User: The surface this binder covers is a largely helical patch, edged by loops, on an anti-sigma B factor antagonist from Sphaerotilaceae.

Target sequence: MTHALHALSGDLDIQQAMAQREALLAIVASHAASTPEADLALDLSAVTTCDSSGVQLLLATRNTLKLGGAQLRIVQASAVVRDVLQTFGLQSLLATPASTPASTPAPSA

Starting minibinder, 84 residues: SKEKKKKFKKLVDEAFKEIKKILKGVKIDEVIEKVDPENFYIRIKIKFSKGKKEKTVDFVFPLYSKNHIEEFIELLKALLKLLN

Computed backbone of the complex, before any changes:
């Protein structure tokens, strides 16, 4: 975690979708310029609203990172983000859930 | 603009064709749709029943390009996988 933590705030929803897409594209470009092979850590705890268009943006970001050989890691999320991800069965986008009893250890080399 | 609205109408037609293909053969109780040509998005509510339970999922997504259709289709497929 060498200053590579990125964050979004406010409305991750249809009303702000274009602005948030631009913000995510800038985050990905900055990541690619500095640490392209590292996972992108994204903090969504300051997101106040979220709908399916917001989830689409997160999937698009993940897909772009995967093309560059990196993974998206949502390291924190507000309740509204967690609720929408659960609705679509996409809780796996969140960093390792603490409630899973048969946890797999972090990949060790 | 008039050109933007014309493009939006074509994208709406394409999106609904893809939605119908994906939902064909899936048991859906109701699909309610709202098209917003002033803000270039659509809203789709899909109502399912599974045994004695009902579930409604609300989709909203922008339609400025074919990329938006592809992103929506990915999300719709993820939902169908969950409901399978």

How do they fit together?

Reply: Every structure here comes from a model, and every effect on binding is computed from those structures, not measured. The binder's third strand runs past target I14 and D51, making backbone hydrogen bonds with S52 and S53. Its second helix lies across target Q56, L59 and F88, with salt bridges to R21 and R62.

User: Each swap is made in the binder, on the best design so far, the parent sequence. L79, in the second helix, only grazes target T87 and F88. Does L79F reduce the binder's hold?

Reply: No, the predicted hold becomes firmer. F79 rests against target F88, as binder L82 now does too. The larger aromatic side chain probably reaches a ring that leucine only skims. L79F enters the parent sequence.

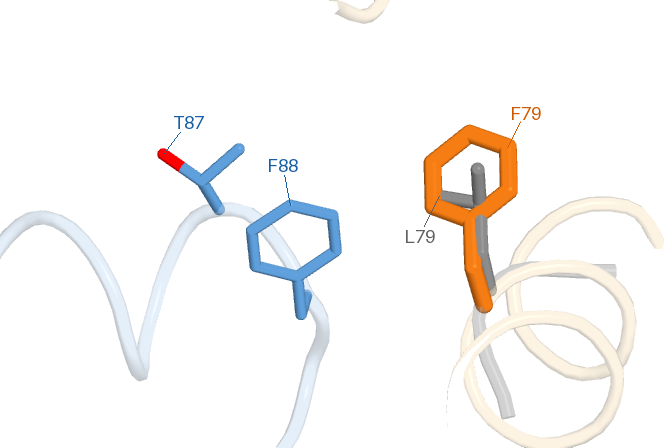
L79F beside target T87 and F88, with the old side chain gray, the new one orange and target residues blue. In every panel, a dashed line is a polar contact in that particular model; the text goes by what most predictions agree on, which may be fewer bonds.

User: In that helix, E71 pairs with target R21 and contacts Q56 and A60, E74 bonds to target R62 and N63, and L82 touches target F88 and G89. Do E71W, E74D and L82H make the binder stick better?

Reply: No, predicted binding is far worse. W71 keeps only target Q56, D74 has no lasting contact, and H82 touches target G89 and hydrogen-bonds to the Q86 backbone. Losing both salt bridges may contribute, though the swaps are not separated. None is kept.

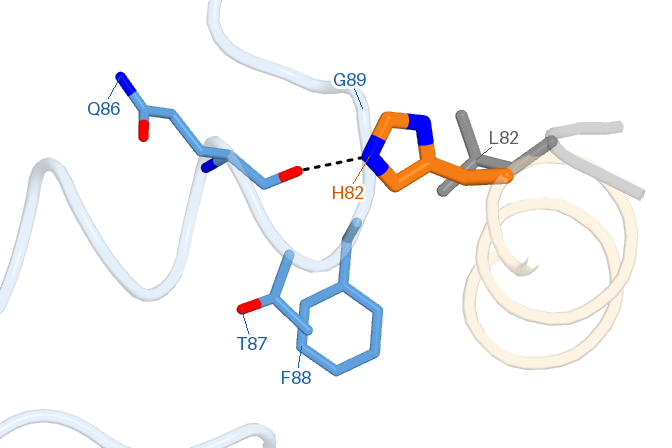
L82H with target Q86, T87, F88 and G89.

User: Strand residue V60 touches target I14 and D51 and bonds through its backbone to S52 and S53. In the helix, E71 pairs with target R21, and F72 brushes target Q56. How do V60L, E71Q and F72D look for binding?

Reply: Poor: predicted binding deteriorates sharply, and the parent sequence stands. The binder cannot be placed reliably, so its new contacts are unknown. Neutralizing E71 or putting a charge in place of an aromatic ring could each be costly.

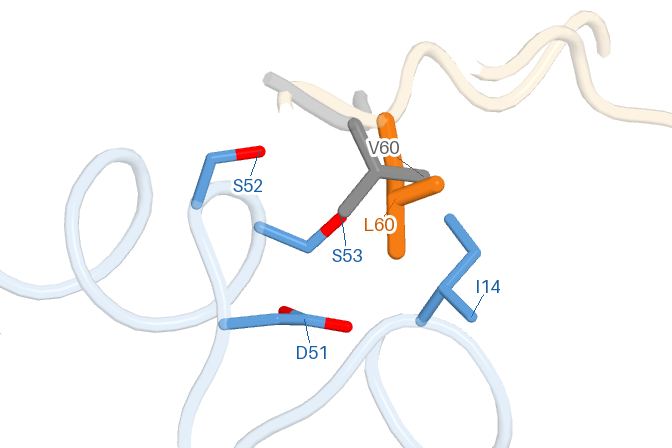
V60L with target I14, D51, S52 and S53.

User: On the strand, F59 touches target F88, while F61 skims target I14, S53 and Q56. Helix residue H68 makes a backbone hydrogen bond to target Q56. Would you expect F59M, F61S and H68W to loosen the hold?

Reply: No, they are predicted to tighten it greatly. W68 keeps that bond and spreads over target A17, M18, R21 and L57. S61 hydrogen-bonds to target Q56, M59 meets target S52 and F88, and binder P62 gains target A17. The broad indole plausibly covers nonpolar surface that histidine misses, perhaps with room made by the small serine. The credit is shared, and all three carry forward.

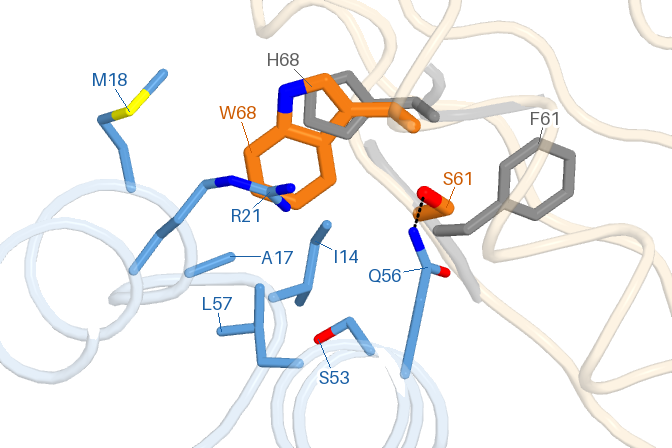
H68W and F61S with target A17, M18, R21, Q56 and L57.

User: Y41, on the second strand, touches target I14, as does binder V60. E74 contacts target L59, R62 and N63. What happens to binding with Y41F, V60A and E74K?

Reply: It is predicted to fall steeply, so these are dropped. No dependable arrangement emerges. Alanine may cover target I14 less well, and lysine could repel target R62.

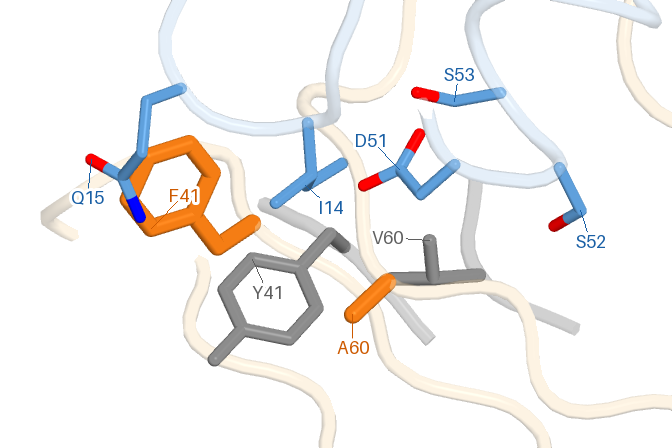
V60A and Y41F laid onto the earlier design's pose, near target I14, Q15 and D51.

User: Binder S61 and E71 hydrogen-bond to target Q56, which F72 grazes, and E71 also pairs with target R21. Gain, loss or no change from S61E, E71W and F72Y?

Reply: A large predicted loss, leaving the parent sequence as it is. The binder's placement is uncertain, but larger side chains at 61 and 71 might crowd target Q56 while removing its polar partners.

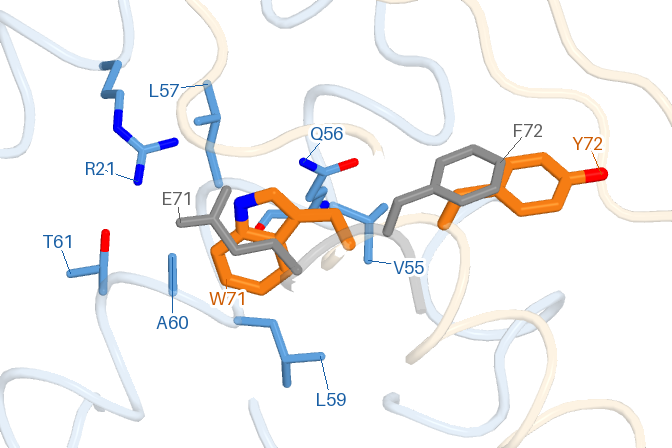
E71W and F72Y laid onto the earlier design's pose, near target R21, Q56 and A60.

User: Binder loop residue Y64 lies against target M18. Does Y64V weaken the hold?

Reply: Yes, the predicted hold is much reduced. V64 only brushes target A60 and T64, while binder P62 and W68 both lose target A17. Aromatic rings sit well against methionine, and valine is probably too short to stand in, letting the interface shift. Y64 stays.

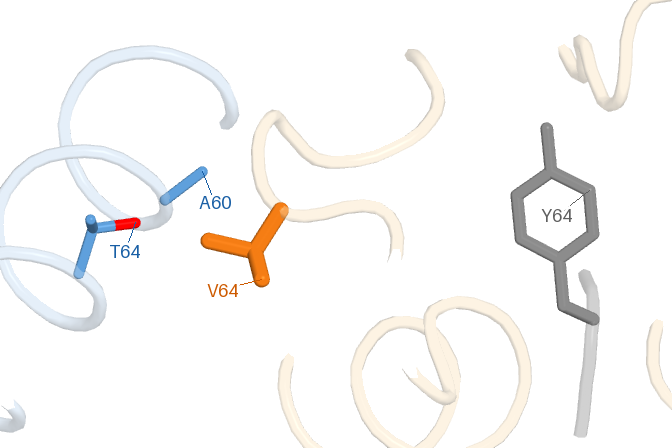
Y64V near target A60 and T64, with the old binder laid onto the new pose.

User: M59 touches target S52 and F88, E71 bonds to target R21 and Q56, and F79 leans on target F88. Do M59I, E71Q and F79L improve binding?

Reply: No, modelled binding is much worse, and the design is set aside. I59 and L79 still reach target F88, but I59 loses target S52. Q71 lies against target Q56 and A60 without either polar bond, and binder W68 loses target A17 and M18. These conservative swaps seem to loosen several patches at once.

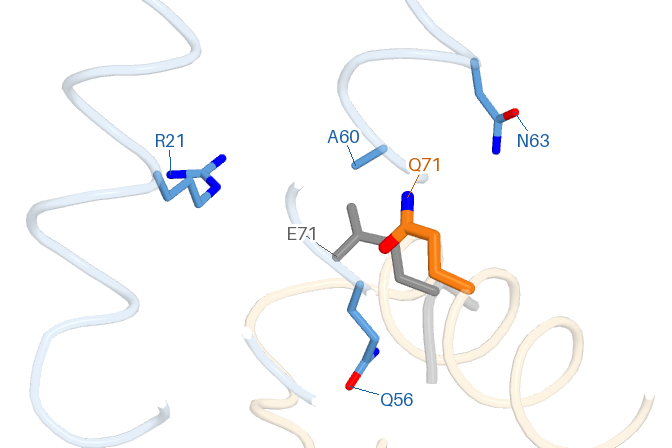
E71Q with target R21, Q56, A60 and N63.

User: Helix residue L75 nestles among target S52, V55, Q56 and F88. S61 bonds to target Q56, and E71 to target R21 and Q56. How do S61G, E71M and L75F look?

Reply: Very poor in the predictions, so none carries forward. There is no trustworthy complex to inspect. Glycine and methionine cannot supply the old side-chain bonds, and phenylalanine may be too bulky for leucine's place.

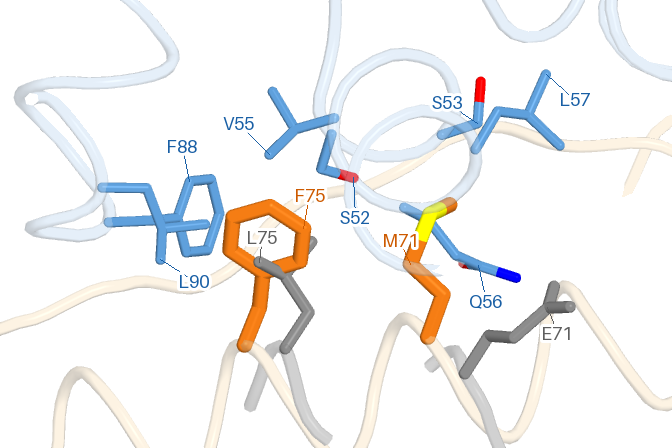
L75F and E71M laid onto the earlier design's pose, near target S52, V55, Q56 and F88.

User: I46 and F48, on the second strand, have no stable target contact. E74 touches target L59 and bonds to R62 and N63. Would you expect I46M, F48L and E74D to loosen the hold?

Reply: No, the computed hold tightens, and all three join the parent sequence. M46 and L48 remain off the interface, and D74 only skims target L59 and N63. Binder L75 trades target V55 for L59, and E71 loses its hydrogen bond to target Q56. These contacts do not explain the gain, but the salt bridge to target R62 appears dispensable.

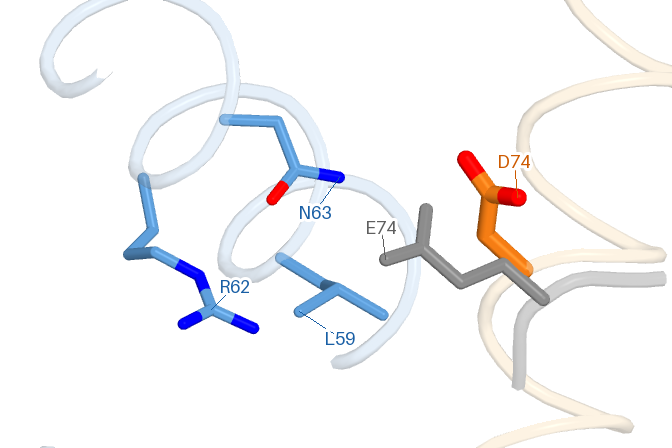
E74D with target L59, R62 and N63.

User: W68 covers target A17, M18, R21 and L57. What happens to binding in the W68K design?

Reply: It is expected to go down. K68 merely grazes target Q56, and binder E71 loses its salt bridge to target R21. Lysine lacks the indole's broad face and brings positive charge near that arginine, either of which could account for the drop. W68 is retained.

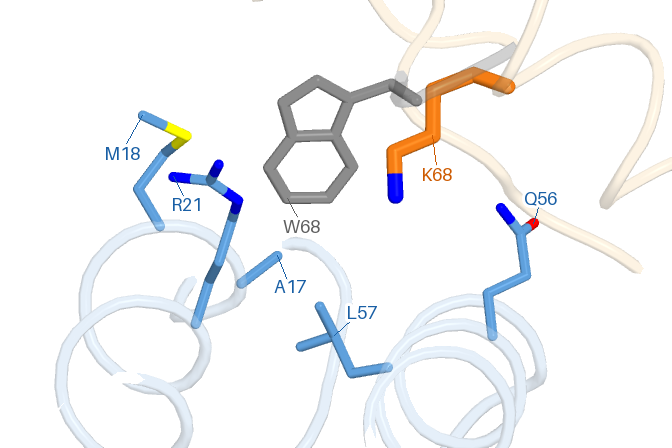
W68K with target A17, M18, R21, Q56 and L57.

User: Along the helix, D74 skims target L59 and N63, A78 skims target F88 and L90, and F79 rests on target F88. Gain, loss or no change from D74R, A78N and F79Q?

Reply: A heavy predicted loss, with no settled binding position. Polar amides probably suit the oily patch around target F88 poorly, and arginine may repel target R62. The parent sequence is unchanged.

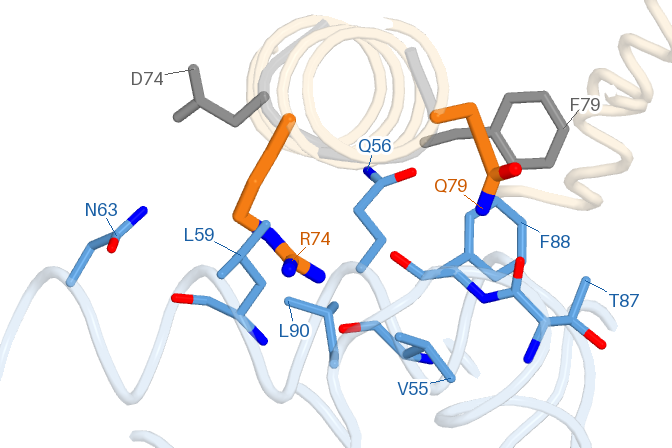
F79Q and D74R laid onto the earlier design's pose, near target L59, N63, T87 and F88.

User: Strand residue D58 hardly contacts target S52 and F88. Does D58N reduce the hold?

Reply: No, the predicted hold is about the same. N58 is just as marginal, suggesting that this charge matters little. The parent sequence keeps D58.

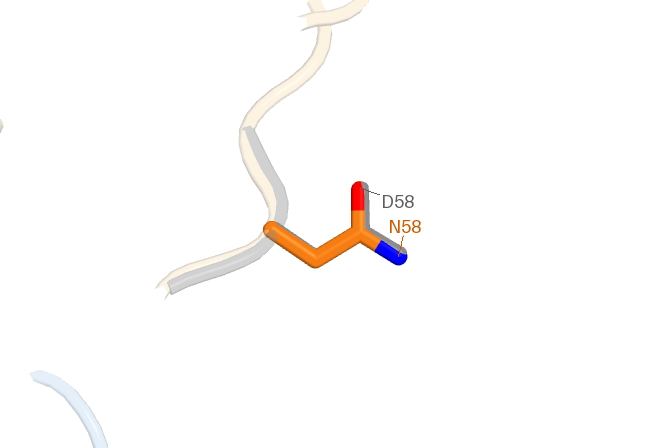
D58N, with no target residue close enough to be drawn.

User: V60 lies against target I14 and D51, Y64 against target M18, and W68 across target A17, M18, R21 and L57. Do V60K, Y64D and W68Q make the binder stick better?

Reply: No, computed binding is worse, and they are discarded. K60 keeps target I14 and the backbone bond to S52, but D64 only brushes target M18, and Q68 target R21 and Q56. Losing both aromatic rings is a plausible cause, although the contacts do not explain why the drop is milder than with Y64V alone.

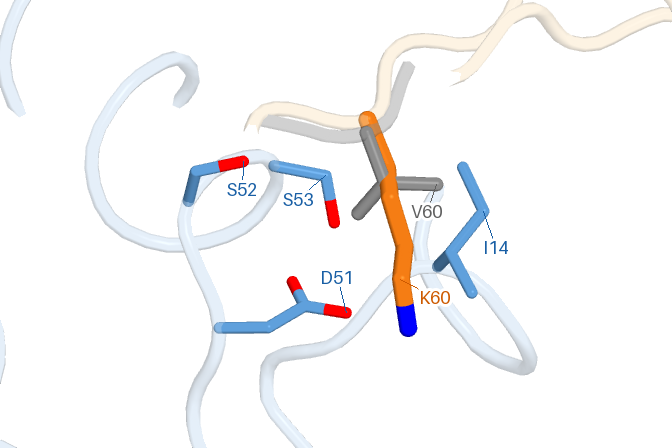
V60K with target I14, D51, S52 and S53.

User: Helix residue F72 makes only glancing contact with target Q56. How does F72Y look for binding?

Reply: Unremarkable, with predicted binding essentially unchanged. Y72 touches target Q56 just as lightly, so the added hydroxyl apparently finds no useful partner. F72 remains.

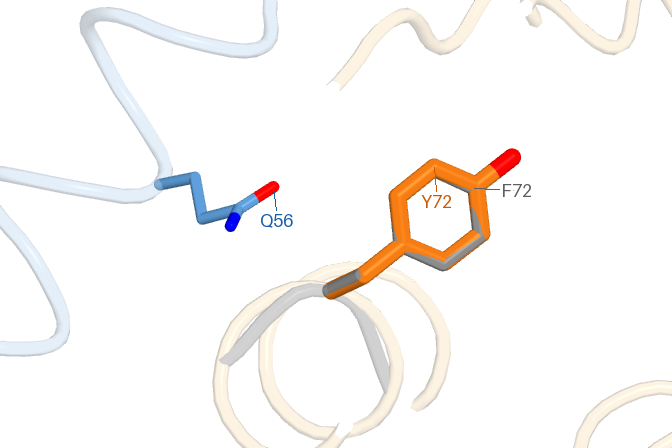
F72Y beside target Q56.

User: E71 pairs with target R21, D74 grazes target L59 and N63, and L75 sits among target S52, Q56, L59 and F88. Would you expect E71K, D74N and L75K to loosen the hold?

Reply: Yes, the modelled hold loosens greatly, so the parent sequence stands. No reliable fit is found. K71 would face a like charge in target R21, and K75 would probably bury a charge where leucine sits well.

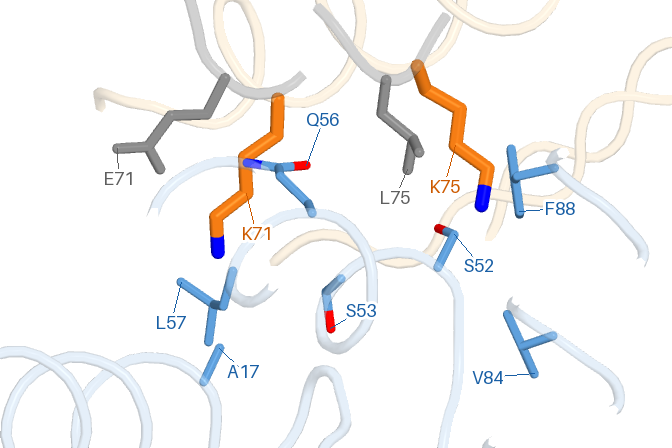
L75K and E71K laid onto the earlier design's pose, near target A17, S52, Q56 and F88.

User: Binder L75 and F79 both press on target F88, which D58 only skims. What happens to binding with D58N, L75E and F79M?

Reply: It is predicted to drop sharply, and none is adopted. The new contacts cannot be assigned. Since D58N alone changes little, suspicion falls on the other two, particularly a carboxylate at 75 beside nonpolar target side chains.

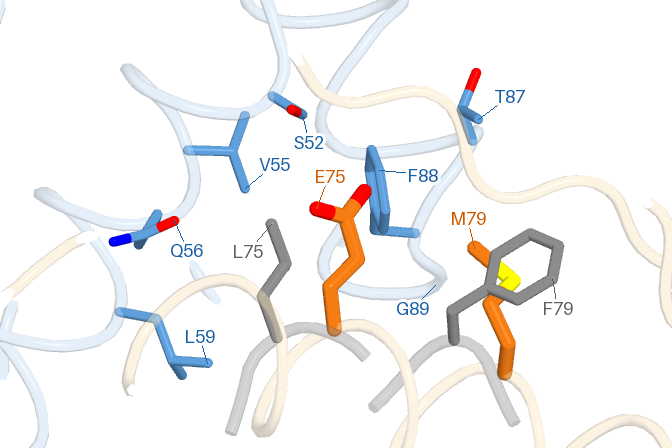
L75E and F79M laid onto the earlier design's pose, near target V55, Q56, L59 and F88.

User: Strand residue P62 touches target I14 and A17, while binder L75 and F79 share target F88. Gain, loss or no change from P62Y, L75H and F79V?

Reply: A large computed loss, so these are left out. The bound arrangement is unresolved. Tyrosine may not fit proline's compact space, while histidine and valine may cover target F88 less well.

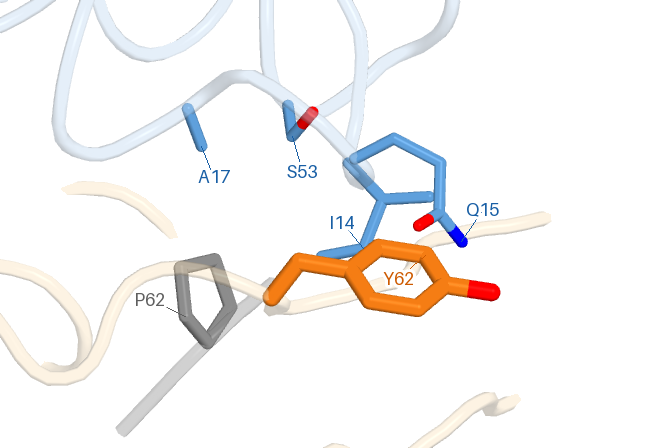
P62Y laid onto the earlier design's pose, near target I14, Q15, A17 and S53.

User: Which design comes out best overall?

Reply: The one carrying I46M, F48L, F59M, F61S, H68W, E74D and L79F. It is predicted to bind far better than the start, and its interface is modelled with confidence.

Final sequence: SKEKKKKFKKLVDEAFKEIKKILKGVKIDEVIEKVDPENFYIRIKMKLSKGKKEKTVDMVSPLYSKNWIEEFIDLLKAFLKLLN

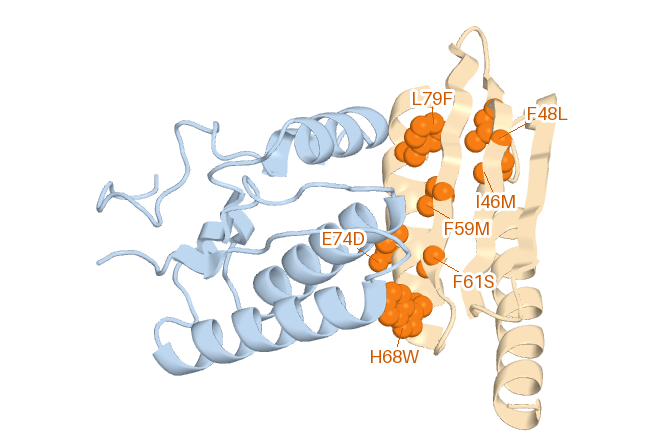
The final complex, with the target pale blue, the binder pale orange and side chains that differ from the start as orange spheres.

User: What does this target want from a binder?

Reply: The predictions favor nonpolar cover over two patches. Around target A17, M18 and L57, they favor large aromatics, binder W68 and Y64, each supported by a single swap. Around target F88, they favor phenylalanine over leucine at binder 79, alongside M59 and L75, whose evidence comes only from combined swaps.

Between the patches, the favored binder lays V60 and P62 against target I14, keeps a backbone bond to target S52, and offers the small, polar S61 to target Q56. Glutamate at binder 71 complements target R21. Every design replacing it is predicted to bind far worse, though always with other swaps present.

Binder 58 and 72 tolerate the conservative swaps tried, and 74 need not form a salt bridge. The predictions argue against stripping the rings from binder 64 or 68 and, less certainly, against removing the negative charge at 71 or putting charged, polar or bulkier residues at 75.